Reshaping a nanobody against an eL8/eL30-family protein

The target was a ribosomal protein eL8/eL30/eS12/Gadd45 domain-containing protein from Peptostreptococcaceae, or possibly a single domain of it.

Target sequence: MKSSVLTLLGFAAKSGNLVTGEDALVNEIRRNSLRLLIIAQDASDNTKKKLSDKAKSYGVDFYICFSKDEISRAIGKENRAAVGIKNAEFHKRLKELLGGEPYVKDKGI

The binder was a 126-residue nanobody (VHH), numbered here sequentially along its chain rather than by an antibody scheme.

Starting design: QVQLQESGGGLVQAGGSLRLSCAASERTDSFFLLGWFRQGPGKEREFAAAILWRVGIAYYADSVKGRFTISRDNDKNTVYLQMNSLKPDDTAVYYCAAPRREDIDSGFEPSDFDYWGQGTQVTVSS

In silico complex, binder last:
Amino acid sequence: MKSSVLTLLGFAAKSGNLVTGEDALVNEIRRNSLRLLIIAQDASDNTKKKLSDKAKSYGVDFYICFSKDEISRAIGKENRAAVGIKNAEFHKRLKELLGGEPYVKDKGI
Amino acid sequence: QVQLQESGGGLVQAGGSLRLSCAASERTDSFFLLGWFRQGPGKEREFAAAILWRVGIAYYADSVKGRFTISRDNDKNTVYLQMNSLKPDDTAVYYCAAPRREDIDSGFEPSDFDYWGQGTQVTVSS
Repeated sequence: MKSSVLTLLGFAAKSGNLVTGEDALVNEIRRNSLRLLIIAQDASDNTKKKLSDKAKSYGVDFYICFSKDEISRAIGKENRAAVGIKNAEFHKRLKELLGGEPYVKDKGI
Repeated sequence: QVQLQESGGGLVQAGGSLRLSCAASERTDSFFLLGWFRQGPGKEREFAAAILWRVGIAYYADSVKGRFTISRDNDKNTVYLQMNSLKPDDTAVYYCAAPRREDIDSGFEPSDFDYWGQGTQVTVSS
């Protein structure tokens, strides 16, 4: 994954366009407000499953990439296992940089 | 190589407005971010405003927030800085800048920027 993705997460955080915290992320997914979800590779299996299952159910693009440390440092926080994007332009650009189809299109995985 | 050229500086009364332009020699879609920095008399160069080119989200230093607006014109390869409610403390040389790379810190440190214009003087009289 490119350091450009982590840089954009930092810019998204700085502009108030980033959601973090498991409960907040679940709430935004349920409200159909979240466009993109990034889950750390070293998030717990429970966290990965909970968030990815919710994202799949609501048709939210998601990726499992980076470490918790990388994400946390990029957004100026500590111990963050996942982040979400509500803004359409950040979503579009991040998807371009991530270079692949998110998990959303294959609900059955 | 990228060439950046500022224009629109000048002398203006406090409370007045000025619009700076920054023309780029390269296609606008090749930029990650374009920003404005300024250097007042006896001060270090400091961040004023920036825009993420592809995303369109703007960022402002606290000292200019609400008074300055950065915008872009893709057709003219140009970034603008609209400066309203100008104060004598806004007196500075204003520089347009762009990073070469996309992996820069969102703290807007001058050392993260590789391409710089020549600067345009803005002087705000009381």

The site on the target spanned two helical stretches, S4 to S15 and E89 to E96, along with nearby loop residues. The nanobody's CDR1 and CDR3 lay mainly against the first stretch, while CDR2 reached both. Every structure and binding effect described here was computed, not measured. Each candidate was made from the running best, initially the starting design, and compared with it.

1. The first candidate combined Y59D in CDR2 with E102R in CDR3. The binder's Y59 had hydrogen-bonded to the backbone of target F11 and rested against F11, K14 and S15, while its E102 had made a hydrogen bond to target S4 and a salt bridge to R93. The two substitutions were predicted to reduce affinity sharply and were dropped. No reliable bound structure emerged. Aspartate probably could not match the reach of tyrosine, and arginine would have brought a positive charge toward R93, but either mutation could have been responsible.

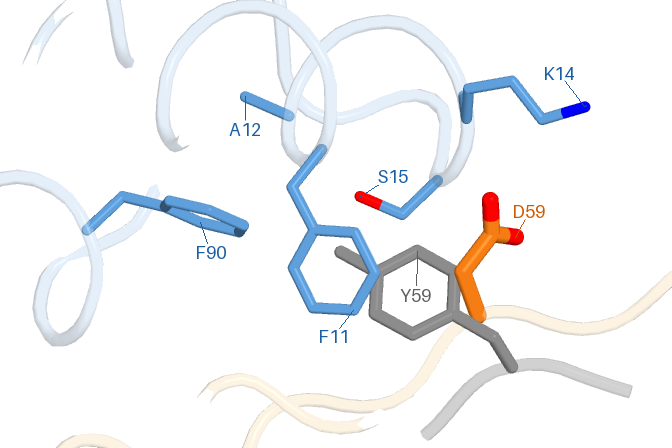
Y59D is shown with target F11, K14, S15 and F90, with the old side chain in gray, the new one in orange and target residues in blue, as in all the close-ups. Each close-up shows one of several predicted models, with close polar atoms joined by dashes; the description keeps to bonds found in a majority of the models.

2. Next came L52I in CDR2, with I104P and D105E in CDR3. The binder's L52 had touched target F11 and F90, I104 had leaned on F11, and D105 had only grazed it. Versus the running best, this candidate was expected to bind far worse and was set aside. Its position on the target was uncertain. Proline may have distorted CDR3, or isoleucine's branch near the backbone may have suited the two aromatic rings poorly.

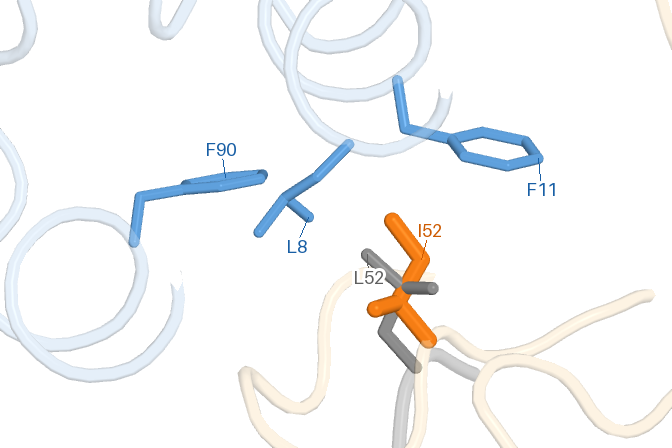
L52I is shown with target L8, F11 and F90.

3. L33F in CDR1 was paired with I104V. The binder's L33 had sat at the very edge of target F11, which I104 contacted more fully. The variant was predicted to be much less able to bind the target and was not kept. The model could not place it with confidence. A new ring might have crowded F11, or the shorter valine might have left a gap beside it.

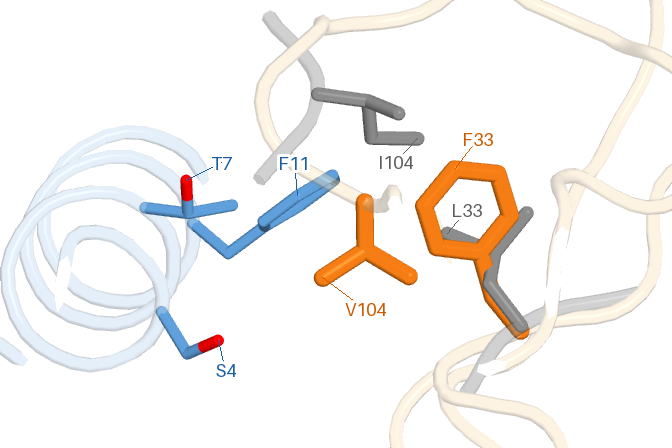
I104V and L33F are shown with target S4, T7 and F11, with the variant laid onto the earlier design's pose.

4. D103E lengthened an acidic CDR3 side chain by one carbon. The aspartate had lain against target S3 and hydrogen-bonded to it. In this mutant, computed target binding was roughly preserved, and the running best stood. E103 still touched S3 but lacked the hydrogen bond, which suggested that this bond contributed little.

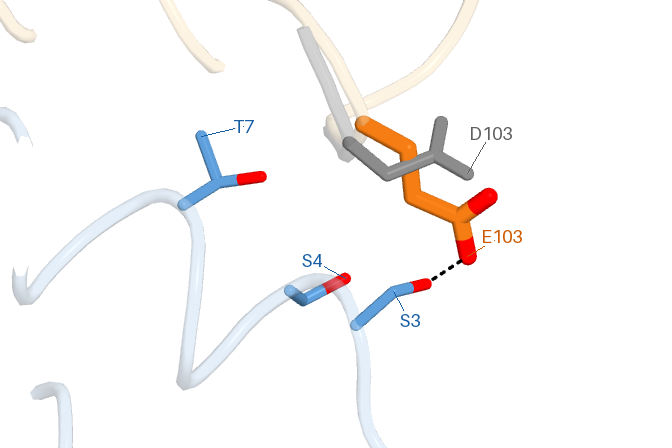
D103E is shown with target S3, S4 and T7.

5. I57L moved the branch point of a CDR2 side chain that had rested on target F90. The substitution was predicted to reduce affinity greatly and was discarded. No dependable pose was found. Since leucine and isoleucine are alike in size and hydrophobicity, the fit against F90 may have depended on exact shape.

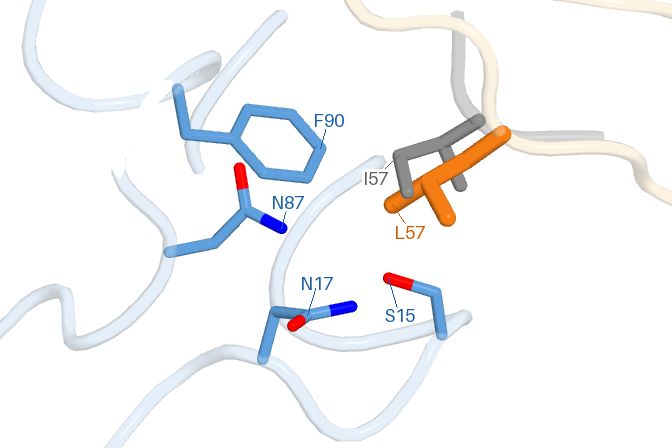
I57L is shown with target S15, N17, N87 and F90.

6. L52F put an aromatic ring in place of the binder leucine that contacted both target F11 and F90. Versus the running best, L52F bound far worse in the model and went no further. Its bound arrangement was unresolved. Aromatic rings often pair well, but the space beside these two may have been too tight for a third.

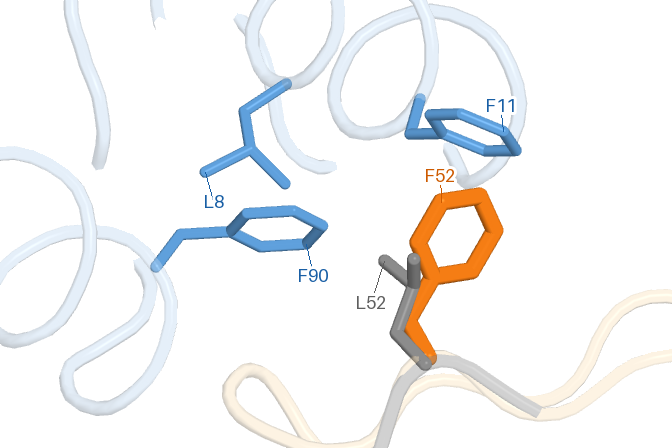
L52F is shown with target L8, F11 and F90, with the variant laid onto the earlier design's pose.

7. I104F and F108L added a ring at one CDR3 position and removed one at another. Both original residues had touched target F11, and F108 had also lain along K14. The variant was expected to leave the binder much less able to bind and was dropped. It gave no trustworthy complex. Both sites stayed hydrophobic, so the likely problem was shape, though the test could not say at which position.

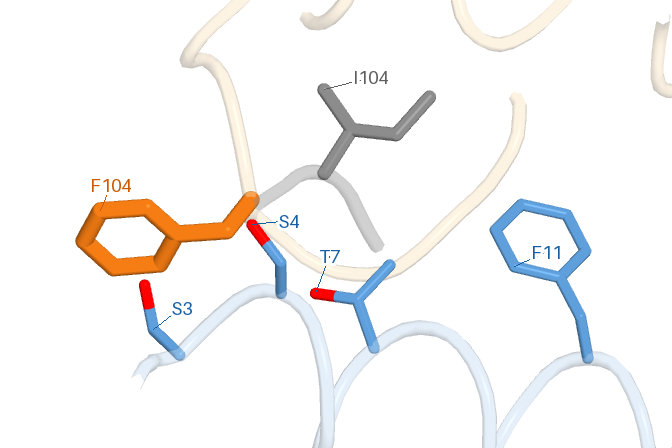
I104F is shown with target S3, S4, T7 and F11, with the variant laid onto the earlier design's pose.

8. V55L in CDR2 and S106T in CDR3 each added a carbon. The binder's V55 had contacted target E89, F90 and R93, and S106 had contacted F11. Predicted target binding was enhanced in this double mutant, which became the running best. L55 kept the same neighbors, while T106 touched G10 as well as F11 and made a backbone hydrogen bond with K14. Leucine may have filled its patch more fully, and threonine may have used the room that glycine leaves on a helix surface. Neither was tested alone, so the credit was shared.

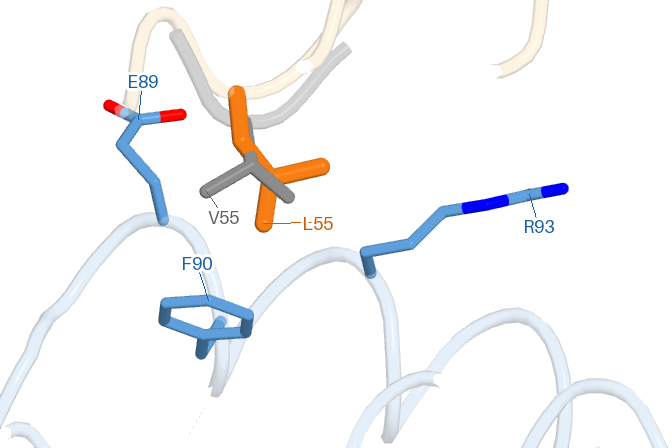
V55L is shown with target E89, F90 and R93.

9. D103E was tried on this new background, where the binder's aspartate touched target S3 without a hydrogen bond. The substitution was predicted to be about neutral for affinity and was not adopted. E103 reached K2 as well as S3. These loop residues at the start of the target chain were probably exposed enough that extra contact mattered little.

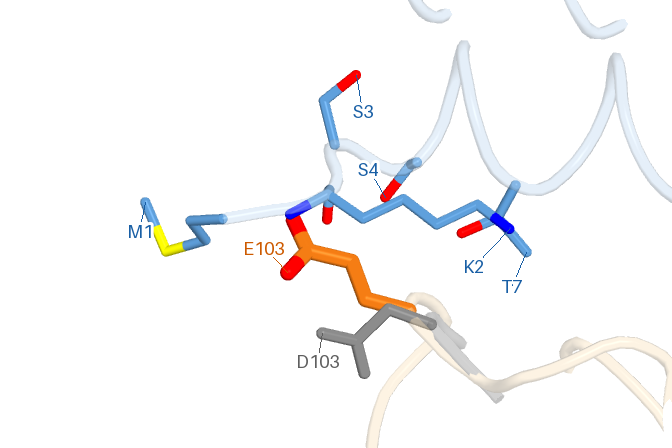
D103E is shown with target K2, S3, S4 and T7.

10. I104H placed a polar ring where the binder's isoleucine had met target F11. Versus the running best, it was computed to bind far worse and was rejected. The model settled on no clear binding mode. This was the only mutation, so position 104 itself was sensitive, plausibly because a flat histidine could not reproduce isoleucine's branched, nonpolar surface.

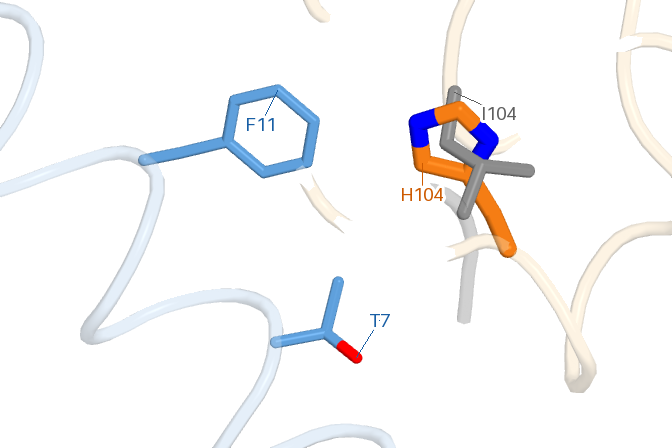
I104H is shown with target T7 and F11.

11. This candidate joined F32L in CDR1 with D103E and D112E in CDR3. The binder's F32 had covered target T7, L8 and F11, D103 had touched S3, and D112 had made no lasting target contact. The variant was predicted to be better able to bind and took over as the running best. L32 only brushed the old partners of F32, E103 touched K2 and S3, and E112 also lacked a steady contact. Elsewhere, the binder's I104 gained a backbone hydrogen bond with target T7. The smaller residue at 32 may have let CDR3 settle against the helix. D103E alone had been neutral, which pointed to the other mutations or to the combination.

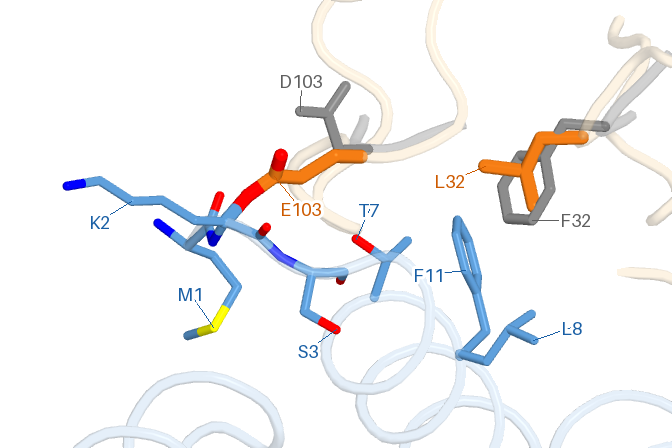
D103E and F32L are shown with target K2, S3, T7, L8 and F11.

12. E103S, T106I and F108E all altered CDR3. E103 had touched target K2 and S3, T106 had contacted G10 and F11 with a backbone hydrogen bond to K14, and F108 had lain against F11 and K14. Modelled target binding was severely diminished, and the mutant was dropped. No credible pose remained. Although glutamate might in principle pair with K14, it would have replaced nonpolar cover on F11 with a charge. The other two mutations may also have contributed.

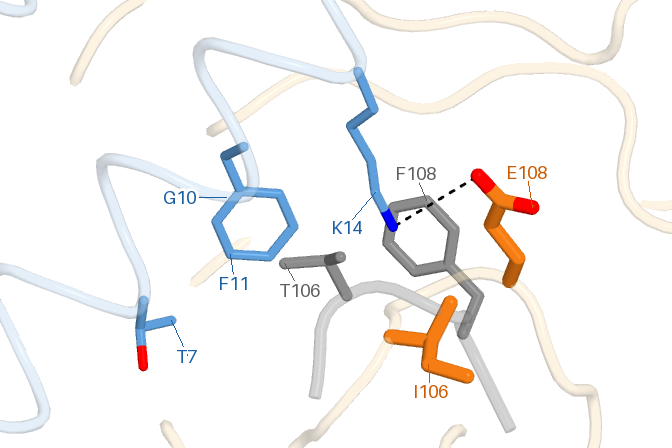
T106I and F108E are shown with target T7, G10, F11 and K14.

13. Y59M and T106L each replaced a hydroxyl-bearing side chain with a nonpolar one. The binder's Y59 had touched target F11, K14 and S15 and bonded to the F11 backbone, while T106 had sat by G10, F11 and K14. The substitutions were predicted to cut affinity steeply and were not carried forward. The complex could not be modelled reliably. Methionine lacked tyrosine's ring and hydroxyl, and leucine may have been too bulky so near the helix.

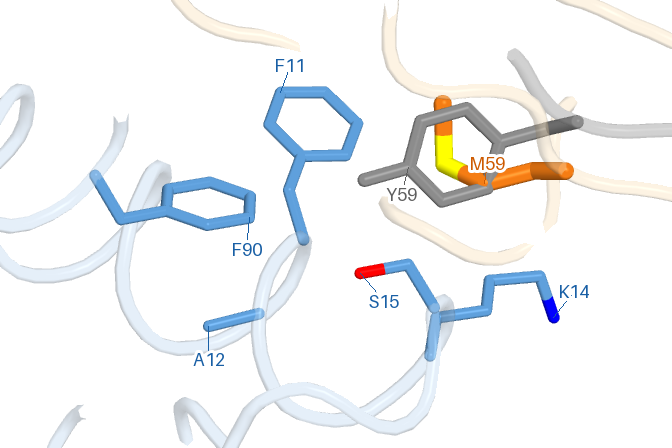
Y59M is shown with target F11, K14, S15 and F90.

14. L52F was combined with E103S and the reversion L55V. The binder's L52 had contacted target F11 and F90, L55 had contacted E89, F90 and R93, and E103 had contacted K2 and S3. Versus the running best, the trio was expected to bind far worse and was set aside. Its placement was unclear. L52F alone had caused a similar drop and could have explained this one, so little was learned about the other two.

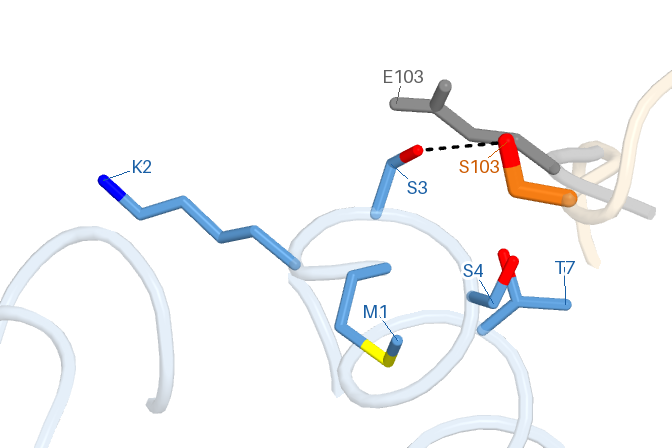
E103S is shown with target K2, S3, S4 and T7.

15. P99T replaced a proline near the start of CDR3 that had no steady contact with the target. The variant was computed to be better able to bind and became the running best. T99 made no steady contact either, so contacts did not explain the gain. Removing proline's backbone constraint may have helped the loop adopt its bound shape.

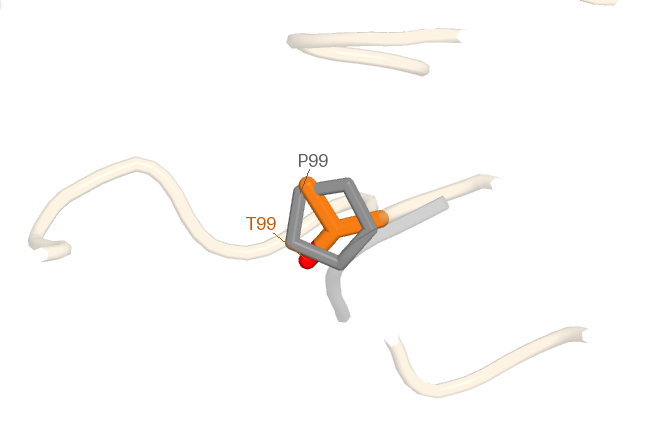
P99T is shown with no target residue close enough to be drawn.

16. I104Y introduced a large aromatic side chain where the binder's isoleucine had touched target F11 and made a backbone hydrogen bond with T7. Predicted target binding was greatly diminished, and the mutant was not kept. Y104 retained both interactions, but its neighbors paid a price. The binder's E102 gained a backbone hydrogen bond with T7 yet lost its salt bridge to R93, and E103 lost contact with K2 and S4. The ring probably fitted only by displacing the adjoining part of CDR3, in keeping with the poor showing of every other candidate that replaced I104.

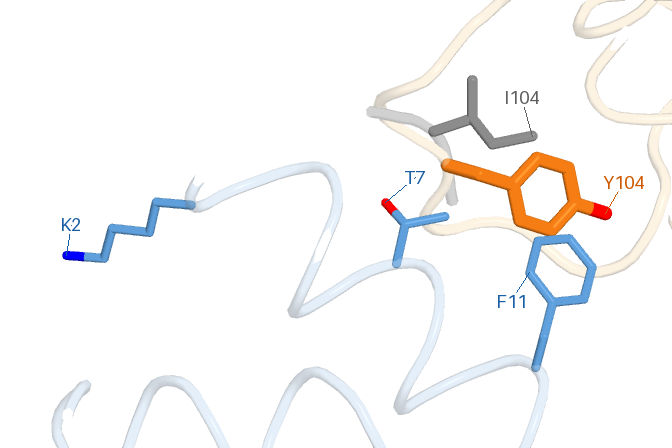
I104Y is shown with target K2, T7 and F11.

17. L52R put a long, charged side chain in place of the binder leucine beside target F11 and F90. The substitution was predicted to reduce affinity drastically and was discarded. It yielded no convincing bound structure. Burying a positive charge near target R93 was probably costly. Taken with the phenylalanine and isoleucine candidates, this suggested a position that needed leucine's shape as well as its hydrophobicity.

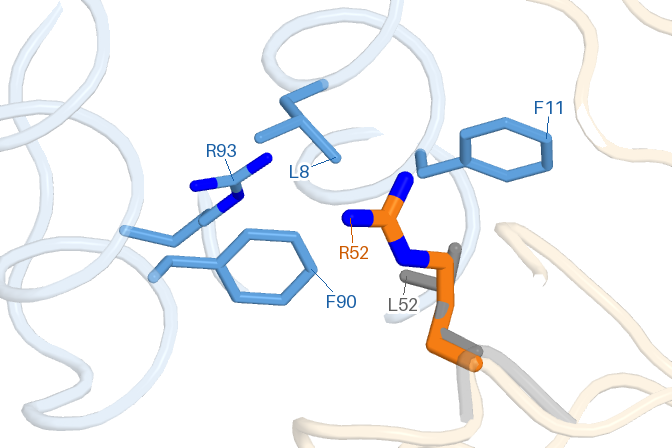
L52R is shown with target L8, F11, F90 and R93, with the variant laid onto the earlier design's pose.

18. Y59W enlarged the binder ring that lay against target F11, K14 and S15 and hydrogen-bonded to the F11 backbone. Versus the running best, Y59W was predicted to bind far worse and was dropped. Tryptophan touched the same residues but lost the hydrogen bond. Aromatic bulk therefore seemed insufficient without tyrosine's well-placed hydroxyl, which aspartate and methionine had also lacked.

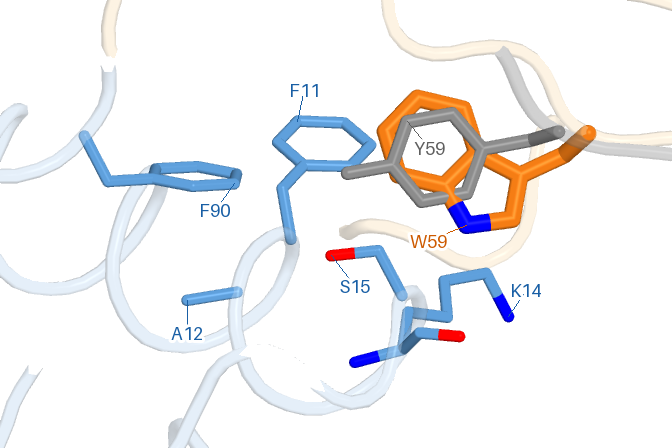
Y59W is shown with target F11, K14, S15 and F90.

The best design overall was candidate 15, carrying F32L, V55L, P99T, D103E, S106T and D112E. It was predicted to bind far better than the starting design, and its interface was modelled with confidence.

Final design: QVQLQESGGGLVQAGGSLRLSCAASERTDSFLLLGWFRQGPGKEREFAAAILWRLGIAYYADSVKGRFTISRDNDKNTVYLQMNSLKPDDTAVYYCAATRREEIDTGFEPSEFDYWGQGTQVTVSS

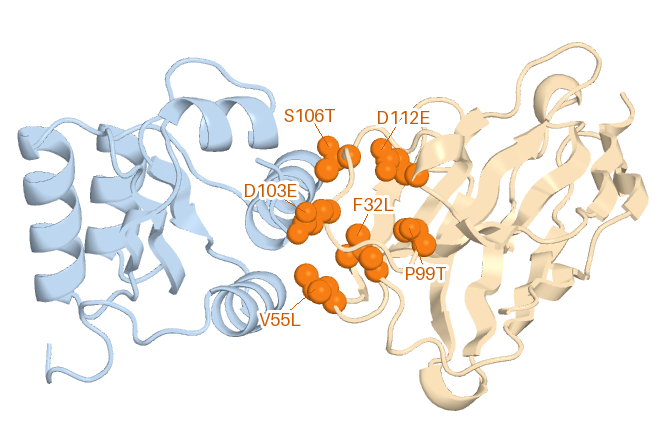
The whole final complex is shown with the target in pale blue, the binder in pale orange and the side chains that differ from the start as orange spheres.

The predictions favored a closely fitted, largely nonpolar surface around target F11 and F90. The binder's L33, L52, Y59, I104, T106 and F108 gathered around F11, while L52, L55 and I57 covered F90. The clearest preferences, each backed by single mutations, were leucine at 52, isoleucine at 57 and 104, and tyrosine at 59 with its bond to the target backbone. Leucine at 55 and the compact threonine at 106 were favored as a pair. The ring at 108 appeared worth keeping, though it was never changed alone.

Around that core, the favored design kept salt bridges from binder E102 to target R93 and from binder R54 to target E96, even though R54 also sat near the like-charged R93. Position 103 accepted either acidic residue. Gains came from modest changes, including the set containing the smaller L32 and a threonine at 99 that lay outside the interface. The predictions argued against rings at 52 or 104, positive charge at 52, giving up the hydroxyl at 59, and assuming that leucine and isoleucine were interchangeable against this target.